Mutations in a nanobody directed at an AraC effector-binding domain

A cysteine, set in a loop just ahead of a glutamine and a proline, marks the site addressed here on an AraC effector-binding domain-containing protein from Anaerolineae. All structures and binding outcomes are computed, and none is measured.

Target sequence: MSGTLIKDVQIEKLAPMRVASLAITSESPEHEATEKLIAWARPLGQLDRPFRFFGYDNCQPHPNHKYTTWVTVEPWVRASGDVEIIDFSGGLYATIDCFNVEEISPGWGHLVEWLKASDYQFGEQPSLEEHLNVLGETPRFKLYLSIKP

Starting nanobody: QVQLVESGGGSVQAGGSLRLSCAASGSISSINVMGWFRQAPGKEREGVAALQVLRGTTYYADSVKGRFTVSLDNAKNTVYLQMNSLKPEDTALYYCAARLFGGSYLRSLERSYYWGQGTQVTVSA

Folding the sequences together gives this model.
Amino acid sequence: MSGTLIKDVQIEKLAPMRVASLAITSESPEHEATEKLIAWARPLGQLDRPFRFFGYDNCQPHPNHKYTTWVTVEPWVRASGDVEIIDFSGGLYATIDCFNVEEISPGWGHLVEWLKASDYQFGEQPSLEEHLNVLGETPRFKLYLSIKP
Amino acid sequence: QVQLVESGGGSVQAGGSLRLSCAASGSISSINVMGWFRQAPGKEREGVAALQVLRGTTYYADSVKGRFTVSLDNAKNTVYLQMNSLKPEDTALYYCAARLFGGSYLRSLERSYYWGQGTQVTVSA
């Protein structure tokens, strides 16, 4: 029984978002996808306004593993290079906060245990890691496990 | 944080079958992917078969598609590799491997796997 873990889990609905999306296959895909998408977005002025930044693992083994990052963008922003534009429809999520990178793996484990004990099922939308301080030196994250009734 | 224990290796003649097992313990709720790698003498380690634990999606190397099947017993936290129609080329040390969610944030993707000690499979002509 993980009563403390259950107390930390929230149920949230993500609203639709227009995002720029970049997927990377490499040995450091989280860092590379983040770095490249930030570099792409900065000259477009997209980081000088409120924005949200997400990433997700396609959950495949090497060599098919990819990490995808998203940054929210204004309506006039268009795809270029390896960056695509996606209209994400949102969805229902179970969430938990992570205050450093080391908490990410245990945080996902806690969400999985919460799901198994709940009346929810694993959902069909990407399960996301929100990067809450992506431009700063102290990384913070929020994990979003896709769920459905 | 994750312990992996393989079993089921052995010797068999070409055309035969073997079933490998890998039991996981430790931080098992954090496991994203479990699967099997193999290494023949003088060759690089290669991926054989894997599954994503939460969704059950499976992946196979081309050299084993149609002959090998990976499956998961969630109640036992055990992944299996059913190997049919074995060929001498399948002779190798087979390793169970697991990767956690978020495992490559701190380490390279290759170094983010947890490994078992390996179990030998030998297929004679």

Numbering is sequential along each chain rather than by an antibody scheme. Mutations are always in the binder, and the residues they contact are the target's. Each round is built on, and compared with, the current lead, initially the starting nanobody.

Round 1 combines Ser30→Asn in CDR1 and Tyr105→His in CDR3. The serine hydrogen-bonds to the backbone of target Ser105, while the tyrosine lies against Glu30, Val101, Ile104 and Phe141 and hydrogen-bonds to Tyr67, Glu129 and His131. Predicted binding is reduced. Asn30 adds a bond to Ser105, but histidine keeps only Glu30, Ile104 and Glu129. Either mutation could be responsible.

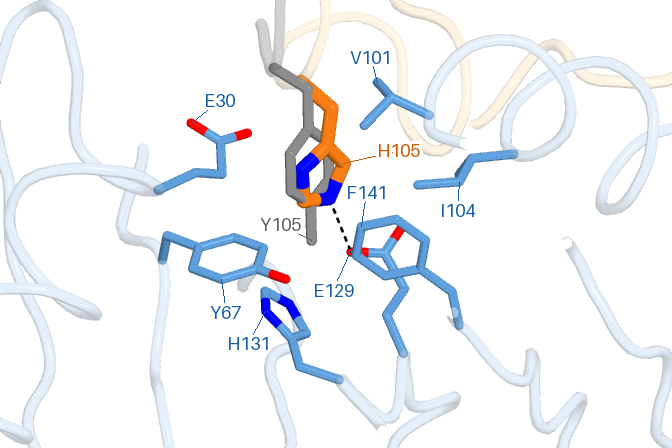
Tyr105→His near Glu30, Tyr67, Ile104 and Glu129, with the old side chain gray, the new one orange and target residues blue. Each close-up shows one of several predicted models, with close polar atoms joined by dashes; the text counts only contacts that most of the models share.

Round 2 tests Ser108→Pro at a CDR3 position that only grazes target Glu27. Predicted affinity is higher, and this variant becomes the lead. Proline's contact is equally faint, so the gain may come from a stiffer loop.

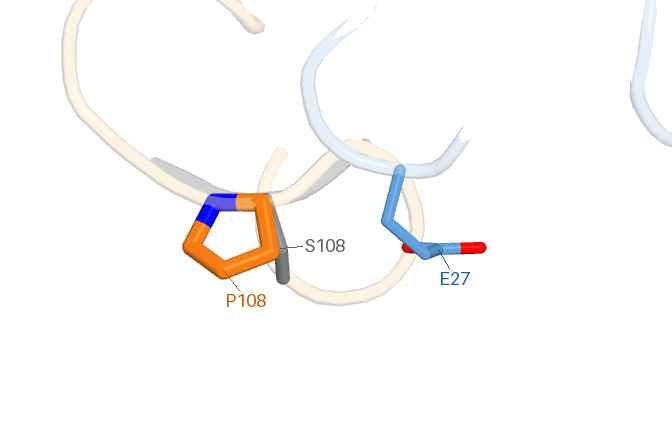
Ser108→Pro beside target Glu27.

Round 3 pairs Ser29→Lys with Ser104→His. Ser29 rests on target Gly109 and hydrogen-bonds to Glu113, and Ser104 bonds to Glu30. The variant is expected to be a much weaker binder. Lysine loses the Glu113 bond despite its complementary charge. Histidine keeps the Glu30 bond and reaches His65, but binder Leu109 and Glu110 lose backbone bonds to Glu27, suggesting that added bulk shifts CDR3.

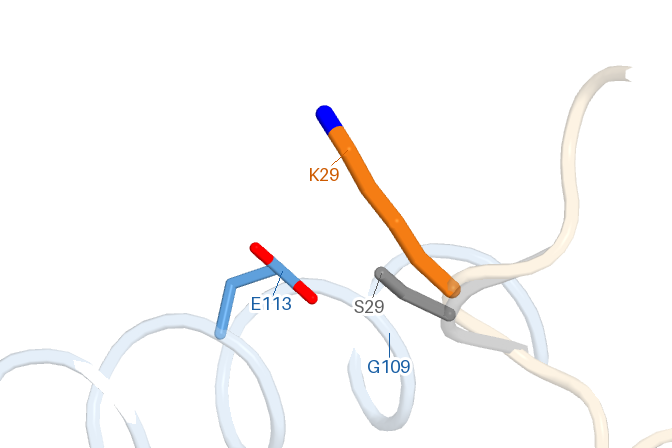
Ser29→Lys beside target Gly109 and Glu113.

Round 4 introduces Asn32→Leu and Phe101→Trp. The asparagine touches target Cys59, while the phenylalanine lies on Trp108 and bonds through its backbone to Ser105. Predicted binding is improved, and both are retained. The old contacts persist, with leucine also reaching Asp57 and tryptophan Ser127. The pair probably fills the interface more fully, though their contributions cannot be separated.

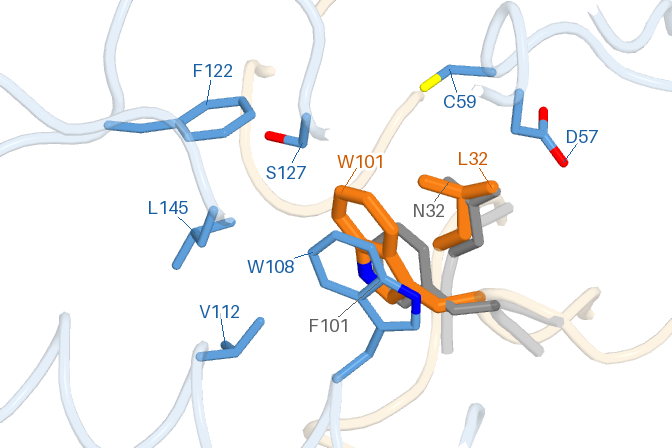
Phe101→Trp and Asn32→Leu with target Asp57, Cys59, Trp108 and Ser127.

In round 5, Leu100→Lys replaces a CDR3 side chain resting on target Ser105. Predicted binding is essentially unchanged, and the lead stands. Lysine scarcely meets Ser105, and binder Ser30 loses its bond there, so these contacts seem to matter little.

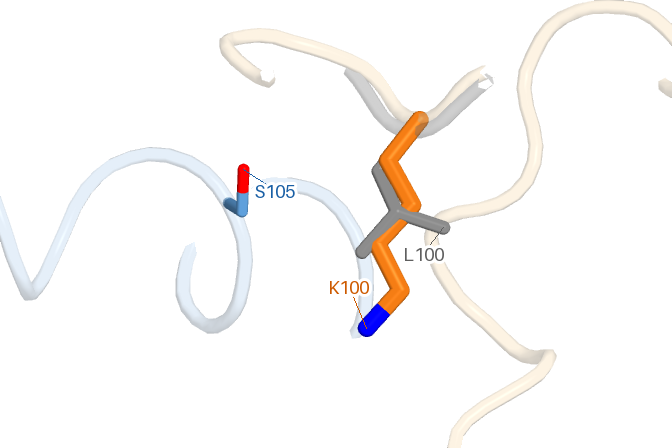
Leu100→Lys beside target Ser105.

Round 6 makes Tyr105→His alone, replacing the ring that spans target Glu30, Val101, Ile104 and Phe141 and bonds to Tyr67 and Glu129. Predicted affinity is about the same, and tyrosine stays. Histidine still lies against Glu30 and Ile104 and bonds to Glu129, which apparently suffices. This casts suspicion on Ser30→Asn in round 1, although the lead has since changed.

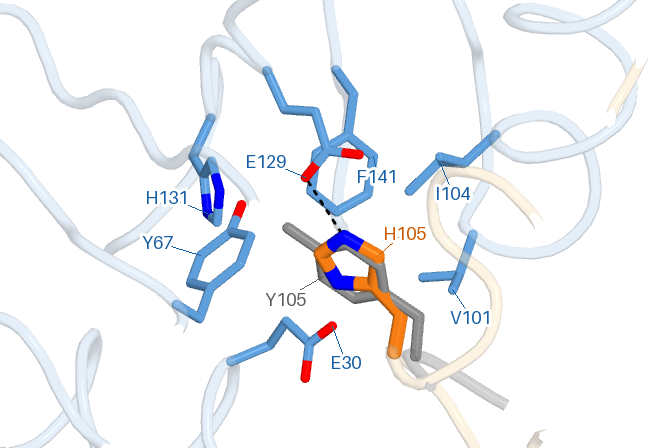
Tyr105→His among target Glu30, Val101, Ile104, Glu129 and Phe141.

Gly102→Ser, in round 7, adds a side chain where CDR3 passes lightly over target Ile104, Ser105, Trp108 and Glu129. The mutation is computed to be unfavorable. Serine makes no firm contact, and binder Tyr105 no longer packs against Glu129. The loop may need glycine's small size or backbone freedom.

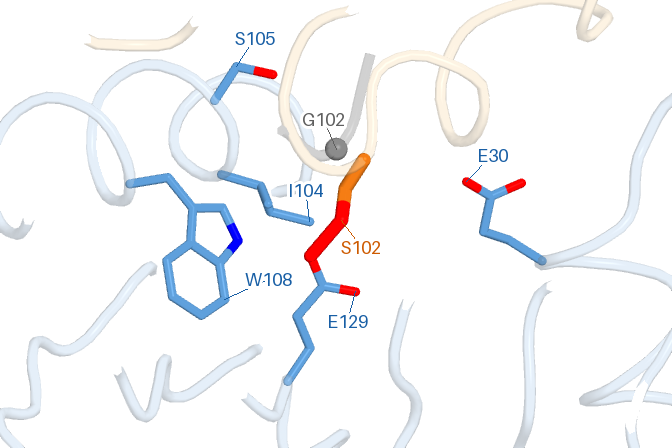
Gly102→Ser near target Glu30, Ile104, Ser105, Trp108 and Glu129.

Round 8 combines Arg55→Tyr in CDR2 and Arg99→His in CDR3. Arg55 lies on target Phe122, bonds to the Gly123 backbone and forms a salt bridge with Glu124. Arg99 forms one with Asp57 and bonds to His65 and the Gln60 backbone. Predicted affinity is far lower. Tyrosine keeps only Phe122, and histidine merely brushes Asp57 and His65. Losing the charge pairs is the likely cause.

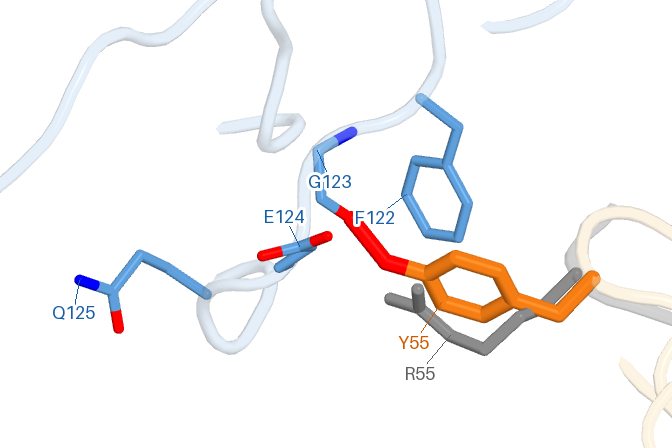
Arg55→Tyr beside target Phe122, Gly123 and Glu124.

Round 9 makes Ala50→Arg, where alanine meets target Pro61, and Leu106→Thr, where leucine covers Val101 and Glu102. A weaker binder is expected. Arginine still touches Pro61, but binder Tyr113 loses target His62, and threonine reaches only Val101. Crowding at one position or lost coverage at the other could explain the decline.

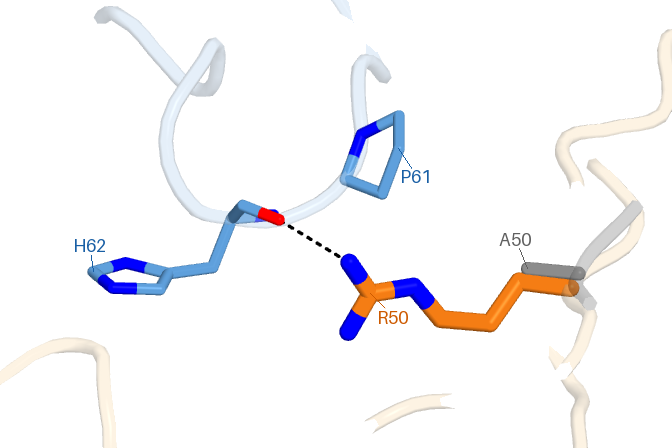
Ala50→Arg beside target Pro61 and His62.

Round 10 brings Glu110→Thr and Tyr113→Phe. The glutamate bonds through its backbone to target Glu27 while placing like charges close together, and the tyrosine rests on His62 and bonds to its backbone. The pair is computed to be favorable and joins the lead. Threonine keeps the backbone bond and adds packing and side-chain bonding to Glu27, while phenylalanine stays on His62 without a hydrogen bond. Relief of repulsion is a plausible reason, though neither mutation is tested alone.

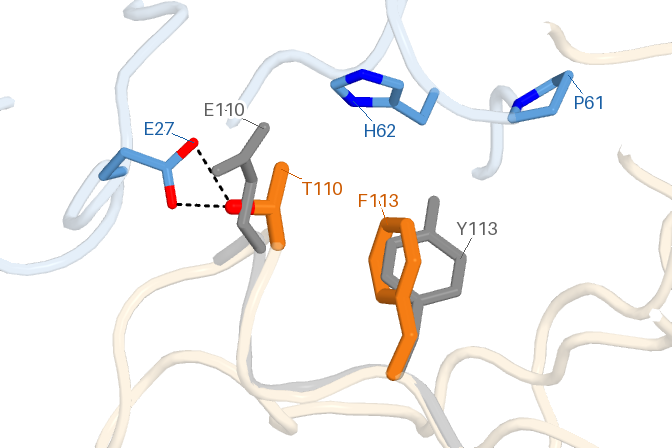
Glu110→Thr and Tyr113→Phe with target Glu27, Pro61 and His62.

In round 11, Tyr105→Gln replaces the ring seated among target Glu30, Ile104 and Glu129, and Pro108→Arg the proline skirting Glu27. Predicted binding is greatly reduced. Glutamine makes only glancing contacts, arginine has no stable partner, and binder Leu109 loses its backbone pairing with Glu27. A flexible chain may fill the site less well than a ring, and the loop may also miss its proline.

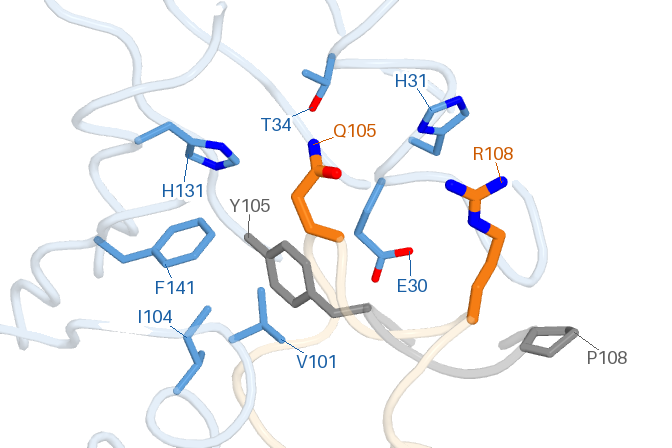
Tyr105→Gln and Pro108→Arg with target Glu30, Val101, Ile104, His131 and Phe141.

Round 12 couples Tyr59→Arg, at a CDR2 ring lying on target Gln60 and Pro61, with Pro108→His near Glu27. The result is expected to bind much more weakly. Arginine bonds to Gln60 but gives up the packing, histidine finds no lasting contact, and binder Gln52 loses its bond to the Cys59 backbone. The flat ring probably suits Pro61 better, but proline's removal again confounds the comparison.

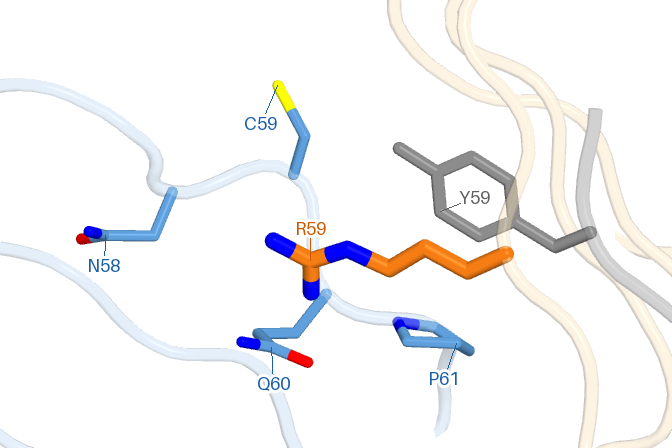
Tyr59→Arg beside target Cys59, Gln60 and Pro61.

Round 13 tests Trp101→Arg, where tryptophan contacts target Trp108 and Ser127, with the reversion Thr110→Glu, where threonine bonds to Glu27. Predicted affinity is lower. Arginine retains Trp108 and the Ser105 backbone bond but loses Ser127, and glutamate trades the Glu27 bonds for repulsion. Both changes plausibly undo earlier gains.

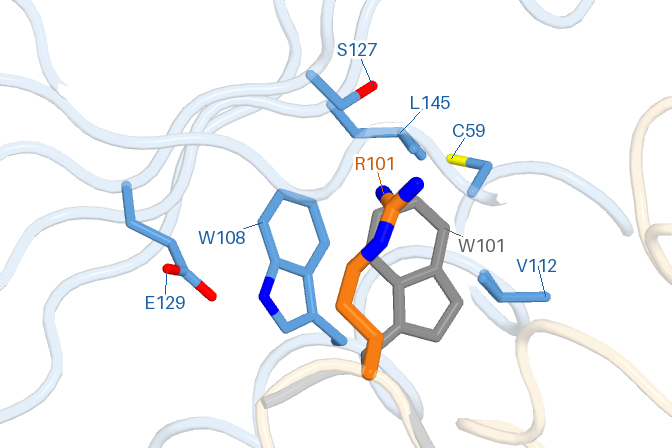
Trp101→Arg near target Trp108, Ser127 and Glu129.

Round 14 pairs Arg99→Ile with Leu109→Thr. The arginine engages target Asp57, Gln60 and His65, while the leucine lies against Glu27 and His65 and bonds to Glu27 through its backbone. The combination is computed to be strongly unfavorable. Isoleucine only skims Gln60, and threonine only skims Glu27. CDR3 appears to lose its hold at both positions.

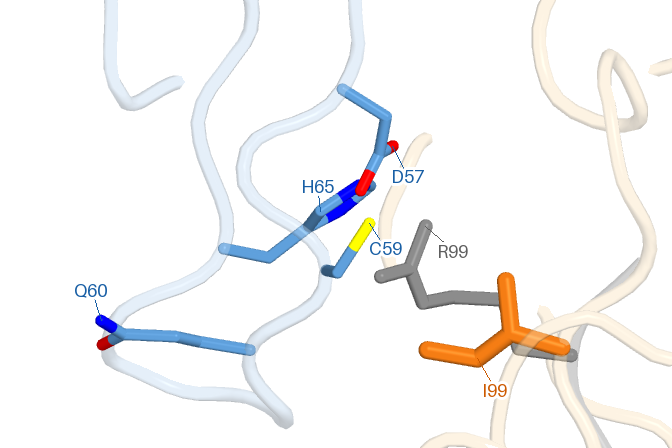
Arg99→Ile near target Asp57, Cys59, Gln60 and His65.

Round 15 makes Tyr105→Thr and Phe113→Ala, removing the rings that rest on target Val101 and Ile104 and on His62, respectively. Predicted binding is sharply reduced. Threonine just brushes Glu30 and His31, alanine has no steady partner, and binder Ser104 and Leu106 lose their contacts. The short side chains probably leave gaps at the interface.

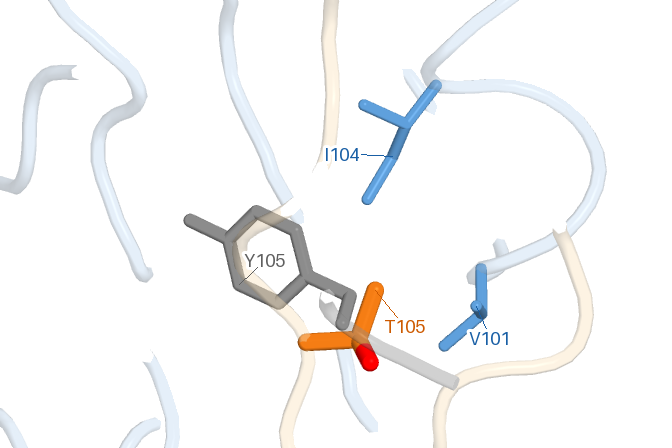
Tyr105→Thr near target Val101 and Ile104, with the old binder laid onto the new pose.

Ser104→Phe, in round 16, replaces the hydroxyl that bonds to target Glu30. The variant is expected to be a weaker binder. Phenylalanine gains packing on Pro29, Asp57, His65 and Tyr67, but the Glu30 bond disappears, as do binder Leu109's bonds to Glu27. As with histidine here, a ring seems to displace the neighboring loop.

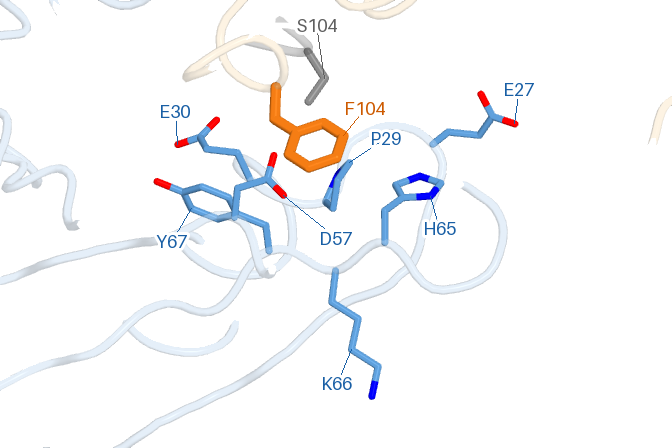
Ser104→Phe among target Glu27, Pro29, Glu30, Asp57, His65 and Tyr67.

Round 17 combines Leu54→Ile, at a CDR2 contact with target Val112 and Phe122, and Leu109→Ala, at the contact with Glu27 and His65. Predicted affinity is lower. Isoleucine keeps only Phe122, and alanine loses all stable contact, backbone bonds included. Leucine's side chain may be what holds that backbone against Glu27, though either mutation could contribute.

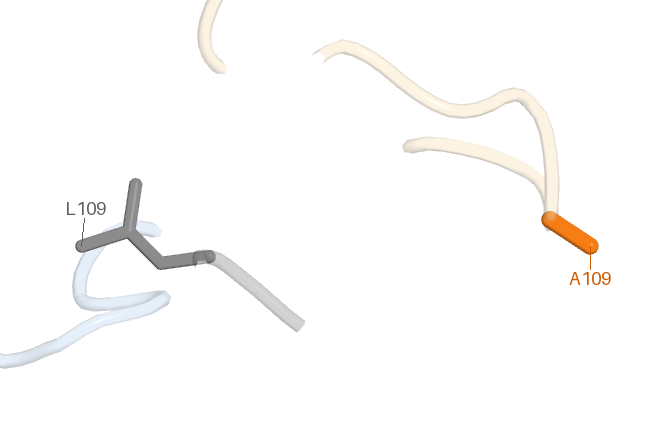
Leu109→Ala, with the old binder laid onto the new pose and no target residue close enough to draw.

The best design is the lead from round 10, carrying Asn32→Leu, Phe101→Trp, Ser108→Pro, Glu110→Thr and Tyr113→Phe. Its predicted binding is greatly improved over the start, and its interface is modelled with confidence.

Final nanobody: QVQLVESGGGSVQAGGSLRLSCAASGSISSILVMGWFRQAPGKEREGVAALQVLRGTTYYADSVKGRFTVSLDNAKNTVYLQMNSLKPEDTALYYCAARLWGGSYLRPLTRSFYWGQGTQVTVSA

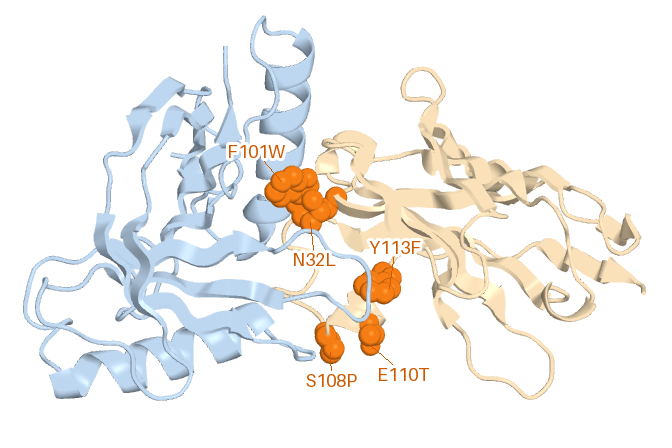
The final complex, with the target pale blue, the binder pale orange and side chains that differ from the start as orange spheres.

For this target, the predictions favor an interface carried mainly by CDR3, although much of the evidence comes from paired mutations. They favor binder arginines at 99 and 55, facing target Asp57 and Glu124, and a neutral residue such as threonine at 110, beside Glu27. Rings suit binder positions 101 against Trp108, 59 against Pro61, 113 against His62, and 105 near Ile104 and Glu129, where tyrosine and histidine fare similarly. Leucines at 32, 54, 106 and 109 supply packing, while proline at 108 and glycine at 102 probably support the loop's shape. The predictions argue against bulk at binder position 104 and perhaps 29 and 50, negative charge near target Glu27, and replacements that give up the salt bridges or the ring at 105.